A tryptophan lies exposed in a loop of a Burkholderia surface antigen, with a tyrosine close by, and a 63-residue minibinder is modelled against this aromatic patch. All structures here are computed, as is each verdict on whether binding rises or falls, and none has been checked by experiment.

The target sequence is: MLQARPRQSMNAVRCAVKRSACVLAAVVATTASMVAHAADNTQIGTVAGYSGTMPWAVAVTPDGKRAYVVNTSSSTISVIDVASNTQTGTVAGYTGQLPLDIAVTANGVQAYVVAGNPASVSVIDVATNREIGKISGLAGRPHCVAITPDGKKAFVGTDNADTITVIDVGSRTVTGFVKGYTGLSSSSIAITPDGTKAFVANSVSNTVSVINVGTNTQIGTVAGFTGAAPAGVAITPDGKKAYVTNSNSNTVSVIDVASNTQTGTVSGFTGVAPSGVAFTSAPTSAGTIAYTAYVTNAYSNTVSVIDVASNTQTGVVSGFTGSWPVRVAFTPNGTIAYVVNPASASVSVIRVRGATTLRKSDTAPASGATLLMPFGRYGR

The binder starts as: DREEIRKYLKKAKELGLTDVQEQFKFHAEVVKEFPEISPDSAMELFLELMENGITPDDVDLFE

Computed backbone of the complex, before any changes:
């Protein structure tokens, strides 16, 4: 009951006024906090107890309970409890050196971590936070990894071979390489939510390869692509749009997924050396789904907030303190984001939006189509 | 480029940077002045130096 309670005597009225003044002061402090949270897109802290060095990649499990942070120079994988935003440990028995990327399976059972010395893929059991396997036989130094939505296949990009490695998840073996691949130095891979197509950012060749997932073949490159040093790629949950960050041109390319064409760049973009990109969604008051993108800007130490419907930067994350932000991941309900900051050895915690105003986003959707949220985002 | 690596190592040595995280922080600030070097390329360069045991104390190897 939010209404003031009636009082029967003047002493009770004076007591209620004092309590109402205390409640008003608490409401004002809460309202100021809610105005900061109503502006949304605000850093609210860093992960407590974080122990890694050079954090480079982050993924959130599909149940939203855990995040993994890849710490390249300490060769550790931090385990983050999402509810408390606290590091609770590291992946037990981890054997990779200089890890660079992680993807979590859509069913949340396993994670793949790619490491470059020696080249390997570690298989992590999510239930126990333990390395349970290791895949070798890669044709180069791995740099990025993505797992298909059905959990059956993974693609691993490299920085020193002209190949994308194909892994069978069930057998934990390299089964081949993407045929006809023409990219140089793959920095990021994103797979469409329907699992049929992948986009690969090729930072040295300044191209974005289009891969047929079913045949493991490059079917072309994004037509009309204008970016220099493309670094990150992400696909909207509805599978219709992709963003590619271009570190050397300070642009974000807008890609039509159906036609494999660049249709423009994000308007009003202010970031310098954009690197990481991720999407989240939220229901609107009109009953539609709105998409928001975050783009990390390593050289300006900012995180751009982009309205996806208009392809327009609307602001930056307020109060951001990270140095050299390079990757971002959202929780599946879209309320929190994690940003890894290798130059400050920190993981920023960002309030994206208030959880209490959208309780439906905390539950599995009645229909997958309604919430084709963030399986690609957390899994890469 | 050997001369650019030497200048980088000399500056880090003058600043007394002995800890890998502090070395990366310095590297990250230096590369911002070279906008043609992307963050991924800068990270790869730093990792190559680390993997080969090259520290600020090795500046004379690049003369």
């Amino acid at each position: 009951m939010l209404q003031a309670r009636p009082r029967q005597s003047m002493n009770a009225v004076r007591c209620a006024v004092k309590r109402s003044a205390c409640v008003l002061a608490a409401v004002v402090a809460t309202t100021a906090s809610m105005v900061a949270h109503a502006a949304d897109n605000t850093q609210i802290g860093t992960v407590a107890g974080y122990s890694g060095t050079m954090p480079w990649a982050v993924a959130v499990t599909p149940d939203g309970k855990r995040a993994y942070v890849v710490n390249t120079s300490s060769s550790t994988i931090s385990v983050i409890d999402v509810a408390s935003n606290t590091q609770t440990g590291t992946v037990a028995g981890y054997t990779g050196q200089l890890p660079l990327d992680i993807a979590v399976t859509a069913n949340g059972v396993q994670a793949y971590v790619v490491a470059g010395n020696p080249a390997s893929v570690s298989v992590i059991d999510v239930a126990t936070n333990r390395e349970i396997g290791k895949i070798s036989g890669l044709a180069g130094r791995p740099h990025c990894v993505a797992i298909t939505p059905d959990g059956k296949k993974a693609f691993v990009g490299t920085d020193n071979a002209d190949t994308i490695t194909v892994i069978d998840v069930g057998s934990r073996t390299v089964t081949g390489f993407v045929k006809g691949y023409t990219g140089l130095s793959s920095s990021s891979i994103a797979i469409t939510p329907d699992g049929t197509k992948a986009f690969v950012a090729n930072s040295v060749s300044n191209t974005v390869s289009v891969i047929n997932v079913g045949t493991n073949t490059q079917i072309g490159t994004v037509a009309g692509f204008t970016g220099a040093a493309p670094a990150g790629v992400a696909i909207t949950p509805d599978g219709k749009k992709a963003y590619v960050t271009n570190s050397n041109s300070n642009t974000v390319s807008v890609i039509d997924v159906a036609s494999n064409t660049q249709t423009g760049t994000v308007s009003g973009f202010t970031g310098v050396a954009p690197s990481g990109v991720a999407f989240t969604s939220a229901p609107t008051s009109a009953g539609t789904i709105a998409y928001t993108a975050y783009v990390t800007n390593a050289y300006s130490n900012t995180v751009s907030v982009i309205d996806v419907a208009s392809n327009t930067q609307t602001g930056v994350v307020s109060g951001f303190t990270g140095s050299w932000p390079v990757r971002v991941a959202f929780t599946p309900n879209g309320t929190i984001a994690y940003v890894v900051n290798p130059a400050s050895a920190s993981v920023s915690v960002i309030r994206v939006r208030g959880a209490t105003t959208l309780r439906k986003s905390d539950t599995a959707p009645a229909s997958g189509a309604t919430l084709l949220m963030p399986f690609g985002r957390y899994g890469r | 480029d050997r001369e650019e690596i030497r200048k980088y190592l000399k500056k880090a040595k003058e600043l007394g940077l002995t800890d890998v995280q502090e070395q990366f922080k310095f590297h990250a600030e230096v590369v911002k002045e070279f906008p043609e070097i992307s963050p991924d390329s800068a990270m790869e360069l730093f990792l190559e130096l680390m993997e080969n045991g090259i520290t600020p104390d090795d500046v004379d190897l690049f003369e």

The binder's F24 and A28, from helix 2, and P39 and A42, from helix 3, gather around that tryptophan, target W324. Binder V31 and K32 meet the tyrosine, Y299. The rest of helix 3 runs past target L100, H143, D159 and R141.

What does L47N do in helix 3? The modelled interaction gets weaker, and the starting design remains the parent sequence. Leucine rests against target T72, whereas asparagine only grazes target M54, T72, L98 and L100, and the binder shifts position. A small polar amide probably suits this largely nonpolar patch poorly.

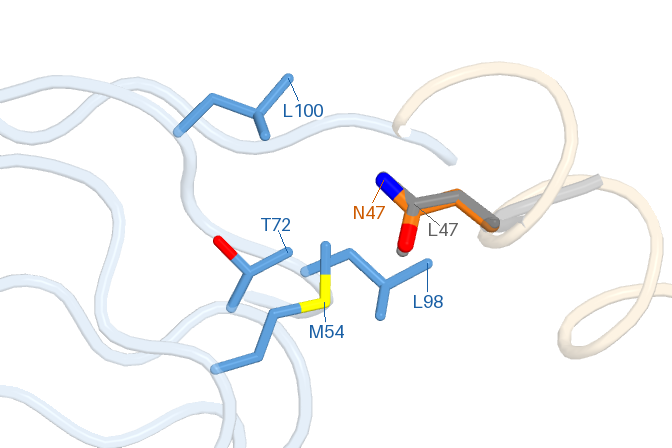
L47N is shown with the old side chain in gray, the new one in orange, and target M54, T72, L98 and L100 in blue. Dashes in these pictures mark polar contacts in a single prediction; the description keeps to bonds found in a majority of the models.

How does L47I fare at the same position? Predicted binding is about the same, so leucine stays. Isoleucine keeps the contact with target T72 and also reaches L98. The patch appears to accept either shape of aliphatic side chain.

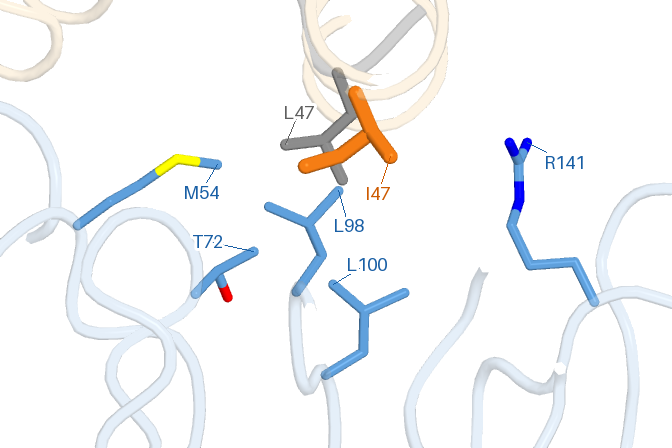
L47I is shown with target M54, T72, L98, L100 and R141.

What happens when H27F and E44F are made together? The binder is predicted to bind more tightly, and both edits enter the parent sequence. In helix 3, E44 hydrogen bonds to target H143 but sits close to another acid, target D159. Phenylalanine gives up that bond and lies against target L100, R141, H143 and D159. Relief of charge repulsion is a plausible cause. Position 27, in helix 2, has no lasting target contact before or after, but this step cannot separate the two edits.

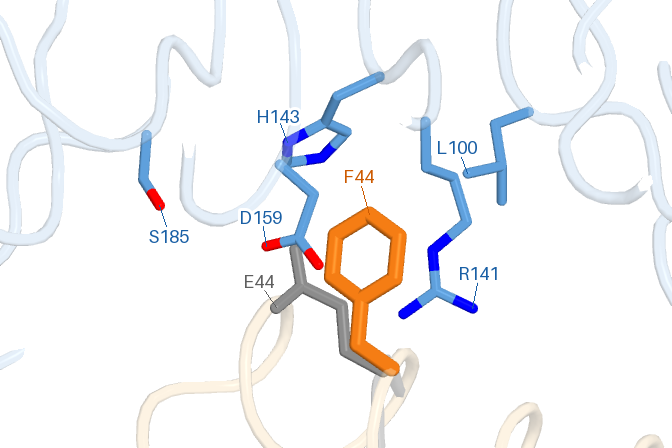
E44F is shown with target L100, R141, H143, D159 and S185.

What follows from E36Q, L47K and E51N? This variant is predicted to bind more weakly and is set aside. Loop position 36 keeps its backbone hydrogen bond to target N248. K47 trades contact with target M54 for L98, bonding to its backbone. N51 hydrogen bonds to target N117 but loses the salt bridge to R141, which pairs with binder E48 instead and loses touch with binder F44. A positive charge in the nonpolar patch may be costly, though no edit is isolated.

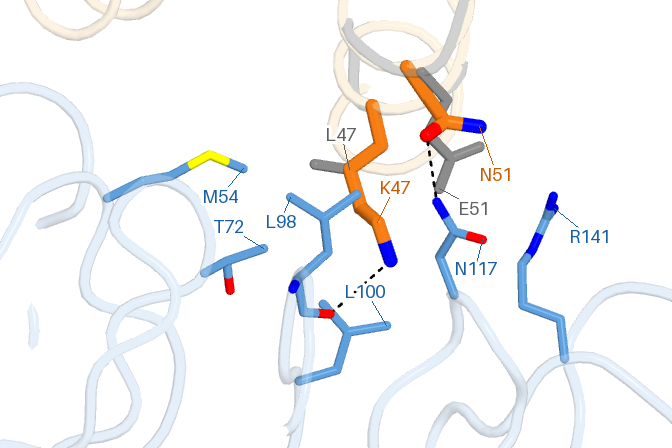
L47K and E51N are shown with target M54, T72, L98, L100, N117 and R141.

What does E4A do in helix 1? The modelled interaction gets stronger, and the edit is carried forward. Neither residue makes steady contact with the target. Binder L47 gains a contact with target L98, but the contacts do not explain how this distant edit helps.

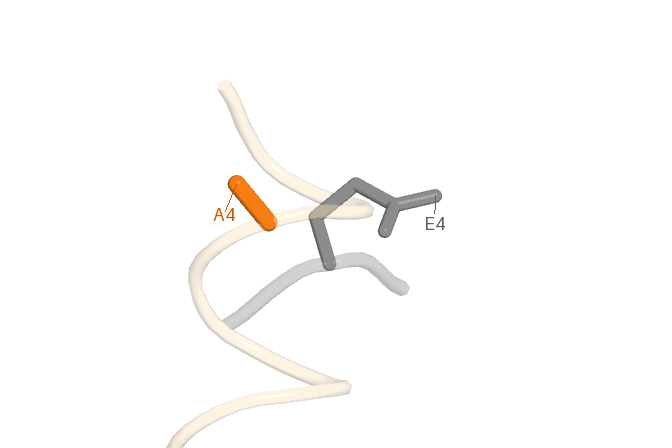
E4A is shown, with no target residue near enough to draw.

How do A28F and K32L fare in helix 2? They weaken the modelled interaction, so neither is kept. A28 sits against target W324 and makes a backbone hydrogen bond to it. Phenylalanine also reaches target Y299 and A343 but loses that bond, while L32 touches Y299 as lysine does. Binder V31, F46 and L47 lose contact with target W324, M54 and L98, respectively. The bulky ring may keep the helices from settling closely.

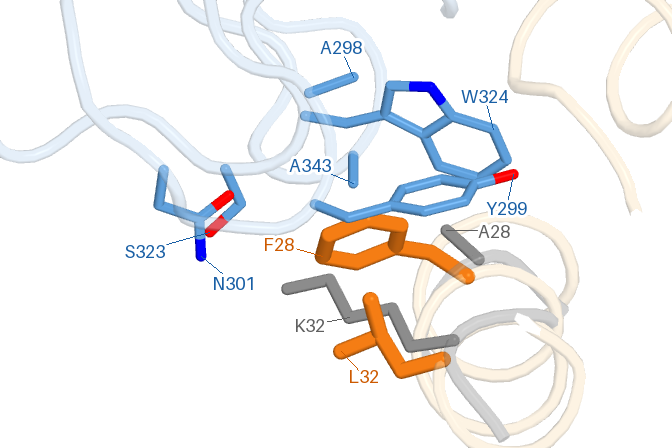
A28F and K32L are shown with target A298, Y299, N301, S323, W324 and A343.

What comes of pairing D40N with F44Y in helix 3? Predicted binding holds level, and the parent sequence stands. N40 stays against target H143 but loses the salt bridge to R327. Y44 keeps the contacts of phenylalanine and adds a hydrogen bond to target H143. Either the effects cancel or both are small.

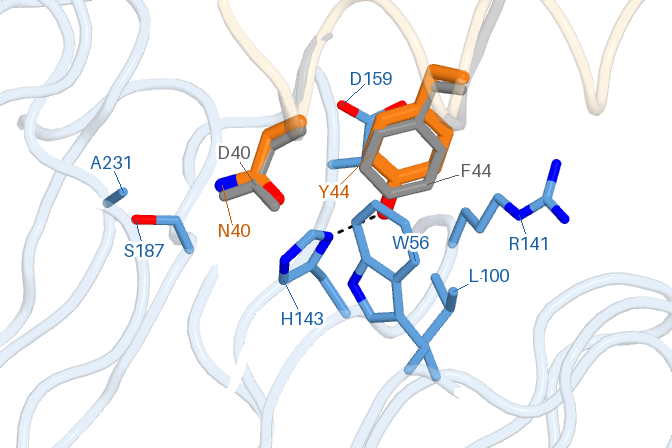
D40N and F44Y are shown with target W56, L100, R141, H143, D159, S187 and A231.

What if F44Y comes with E22D instead? Again the modelled interaction hardly changes, and neither edit is retained. Position 22, in helix 2, holds no steady target contact with either acid. Tyrosine once more bonds to target H143, which suggests that this bond adds little, perhaps because both partners must give up water to form it.

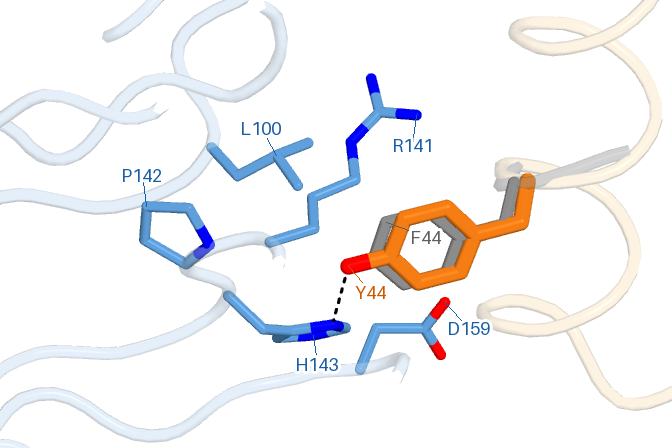
F44Y is shown with target L100, R141, P142, H143 and D159.

What do S38V, F44R and L47Q do together? The binder is predicted to bind far more weakly, and the edits are dropped. In the parent sequence, loop residue S38 makes a backbone hydrogen bond to target Y299, F44 covers the patch around target H143, and L47 touches target T72 and L98. The variant cannot be placed reliably, so its contacts are unknown. Arginine near target R141 and the loss of two hydrophobic side chains are possible causes.

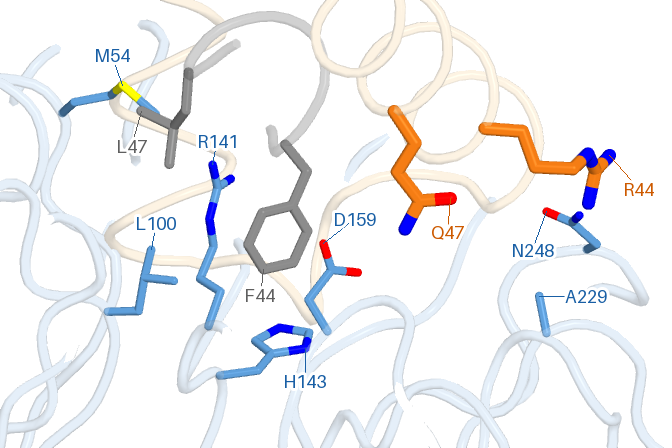
F44R and L47Q are laid onto the parent's pose, with target M54, L100, R141, H143, D159, A229 and N248.

How does the binder respond to I37Y, D40N and F44L? Its predicted binding is roughly unchanged, so the parent sequence stays. Loop position 37 bonds to target Y299 through the backbone with either side chain. N40 again gives up target R327. L44 keeps target H143 and D159 but no longer reaches L100 or R141, so an aromatic ring seems dispensable here.

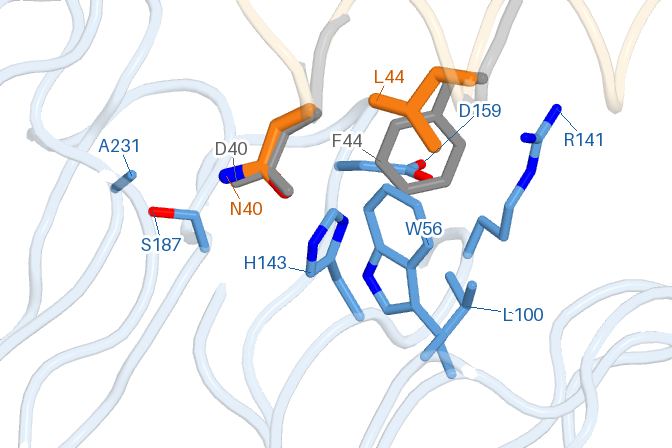
D40N and F44L are shown with target W56, L100, R141, H143, D159, S187 and A231.

What does D40N do alone? The modelled interaction is about as strong as before, and the edit is not adopted at this step. Contact with target H143 persists, while the salt bridge to R327 goes, as does the backbone bond from binder S38 to target Y299. The salt bridge apparently brings little net benefit.

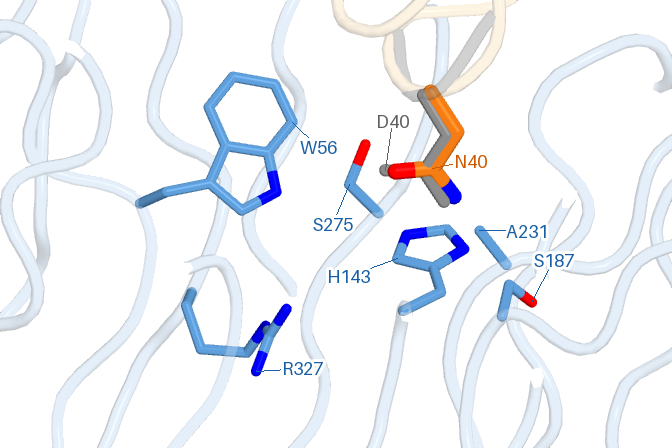
D40N is shown with target W56, H143, S187, A231, S275 and R327.

What is the effect of F24V, K32W and I37Y? Weaker binding is predicted, and all three are discarded. V24 still touches target M54, W324 and P342 but falls short of A343. Positions 32 and 37 keep their contacts with target Y299, yet binder V31 and P39 both lose W324. A looser fit around that tryptophan may be responsible, though it cannot be assigned to one edit.

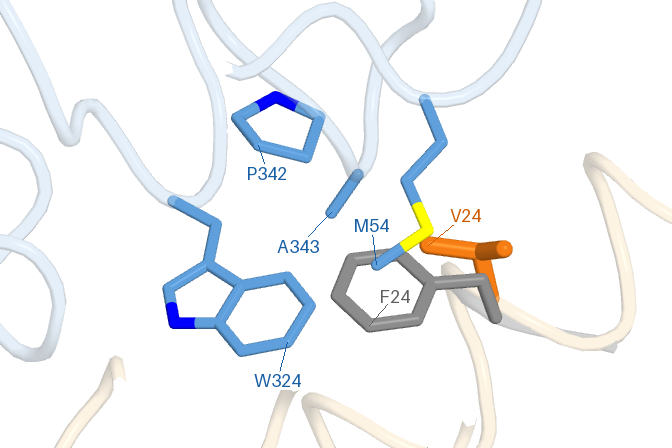
F24V is shown with the old binder laid onto the new pose, beside target M54, W324, P342 and A343.

What happens when Q23L and F26T accompany D40N? The modelled interaction gets stronger, and all three join the parent sequence. N40 keeps target H143 and loses R327, as before. Positions 23 and 26, in helix 2, have no steady target contact in either form. Since D40N alone changes little, the gain probably involves one or both of them, perhaps through the binder's own fold. The contacts leave the cause open.

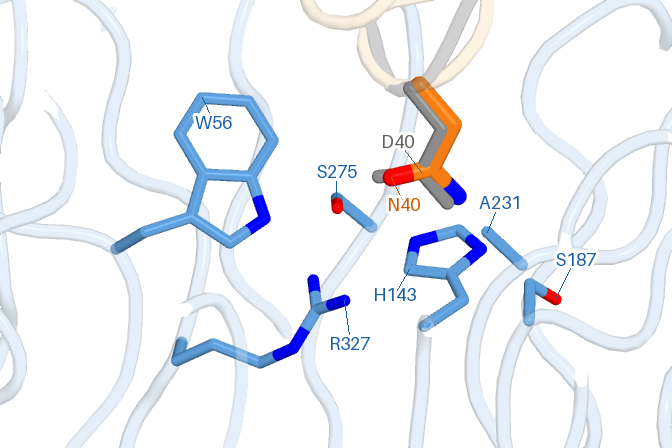
D40N is drawn among target W56, H143, S187, A231, S275 and R327.

How does Q21V fare in helix 2? Predicted binding stays much the same, and glutamine remains. Q21 touches target T53 and A345 and hydrogen bonds to the backbone of M54 and P342. Valine keeps only the T53 contact, so those bonds seem to contribute little overall.

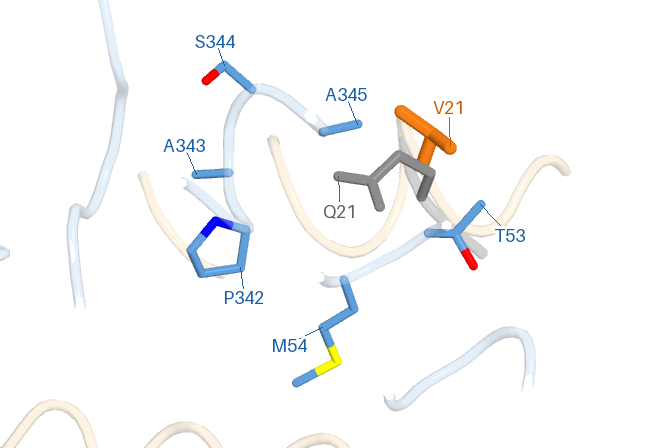
Q21V is shown with target T53, M54, P342, A343, S344 and A345.

What does F44T do? It leaves the modelled interaction about level, and phenylalanine stays. Threonine replaces the ring's broad contacts with a hydrogen bond to target D159, while binder L47 exchanges target M54 for L100. With tyrosine and leucine also tolerated, lack of charge seems to matter more than size at position 44.

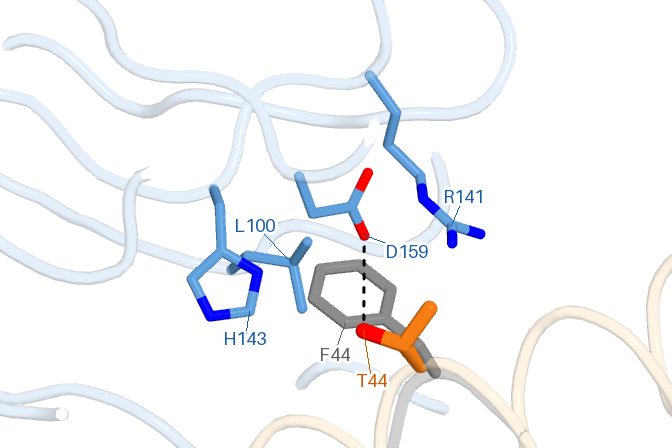
F44T is shown with target L100, R141, H143 and D159.

The best design carries E4A, Q23L, F26T, H27F, D40N and E44F. It is predicted to bind far more tightly than the start, through a confidently modelled interface.

Its sequence is: DREAIRKYLKKAKELGLTDVQELFKTFAEVVKEFPEISPNSAMFLFLELMENGITPDDVDLFE

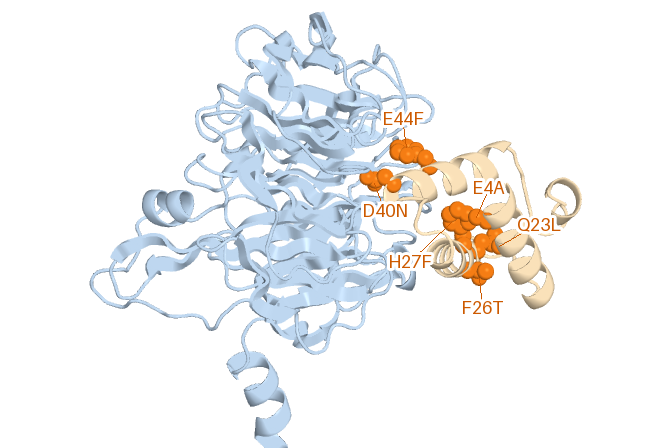
The final complex is shown with the target in pale blue, the binder in pale orange, and side chains that differ from the start as orange spheres.

The predictions favor a close fit around target W324 and Y299, provided by an aromatic F24, small A28 and A42, nonpolar V31 and P39, and K32, with backbone hydrogen bonds from the binder's loop. Along helix 3, hydrophobic M43 and F46 cover target M54. Position 47 does best with leucine or isoleucine, and position 44, between target D159 and R141, with an uncharged side chain.

The side-chain hydrogen bonds of binder Q21 and the salt bridge of D40 appear optional, while positions that never steadily touch the target can still improve predicted binding. The predictions argue against a polar residue at 47 and, less firmly because the edits come in groups, against charge at 44, a small residue at 24, and bulky hydrophobic replacements at 28 and 32.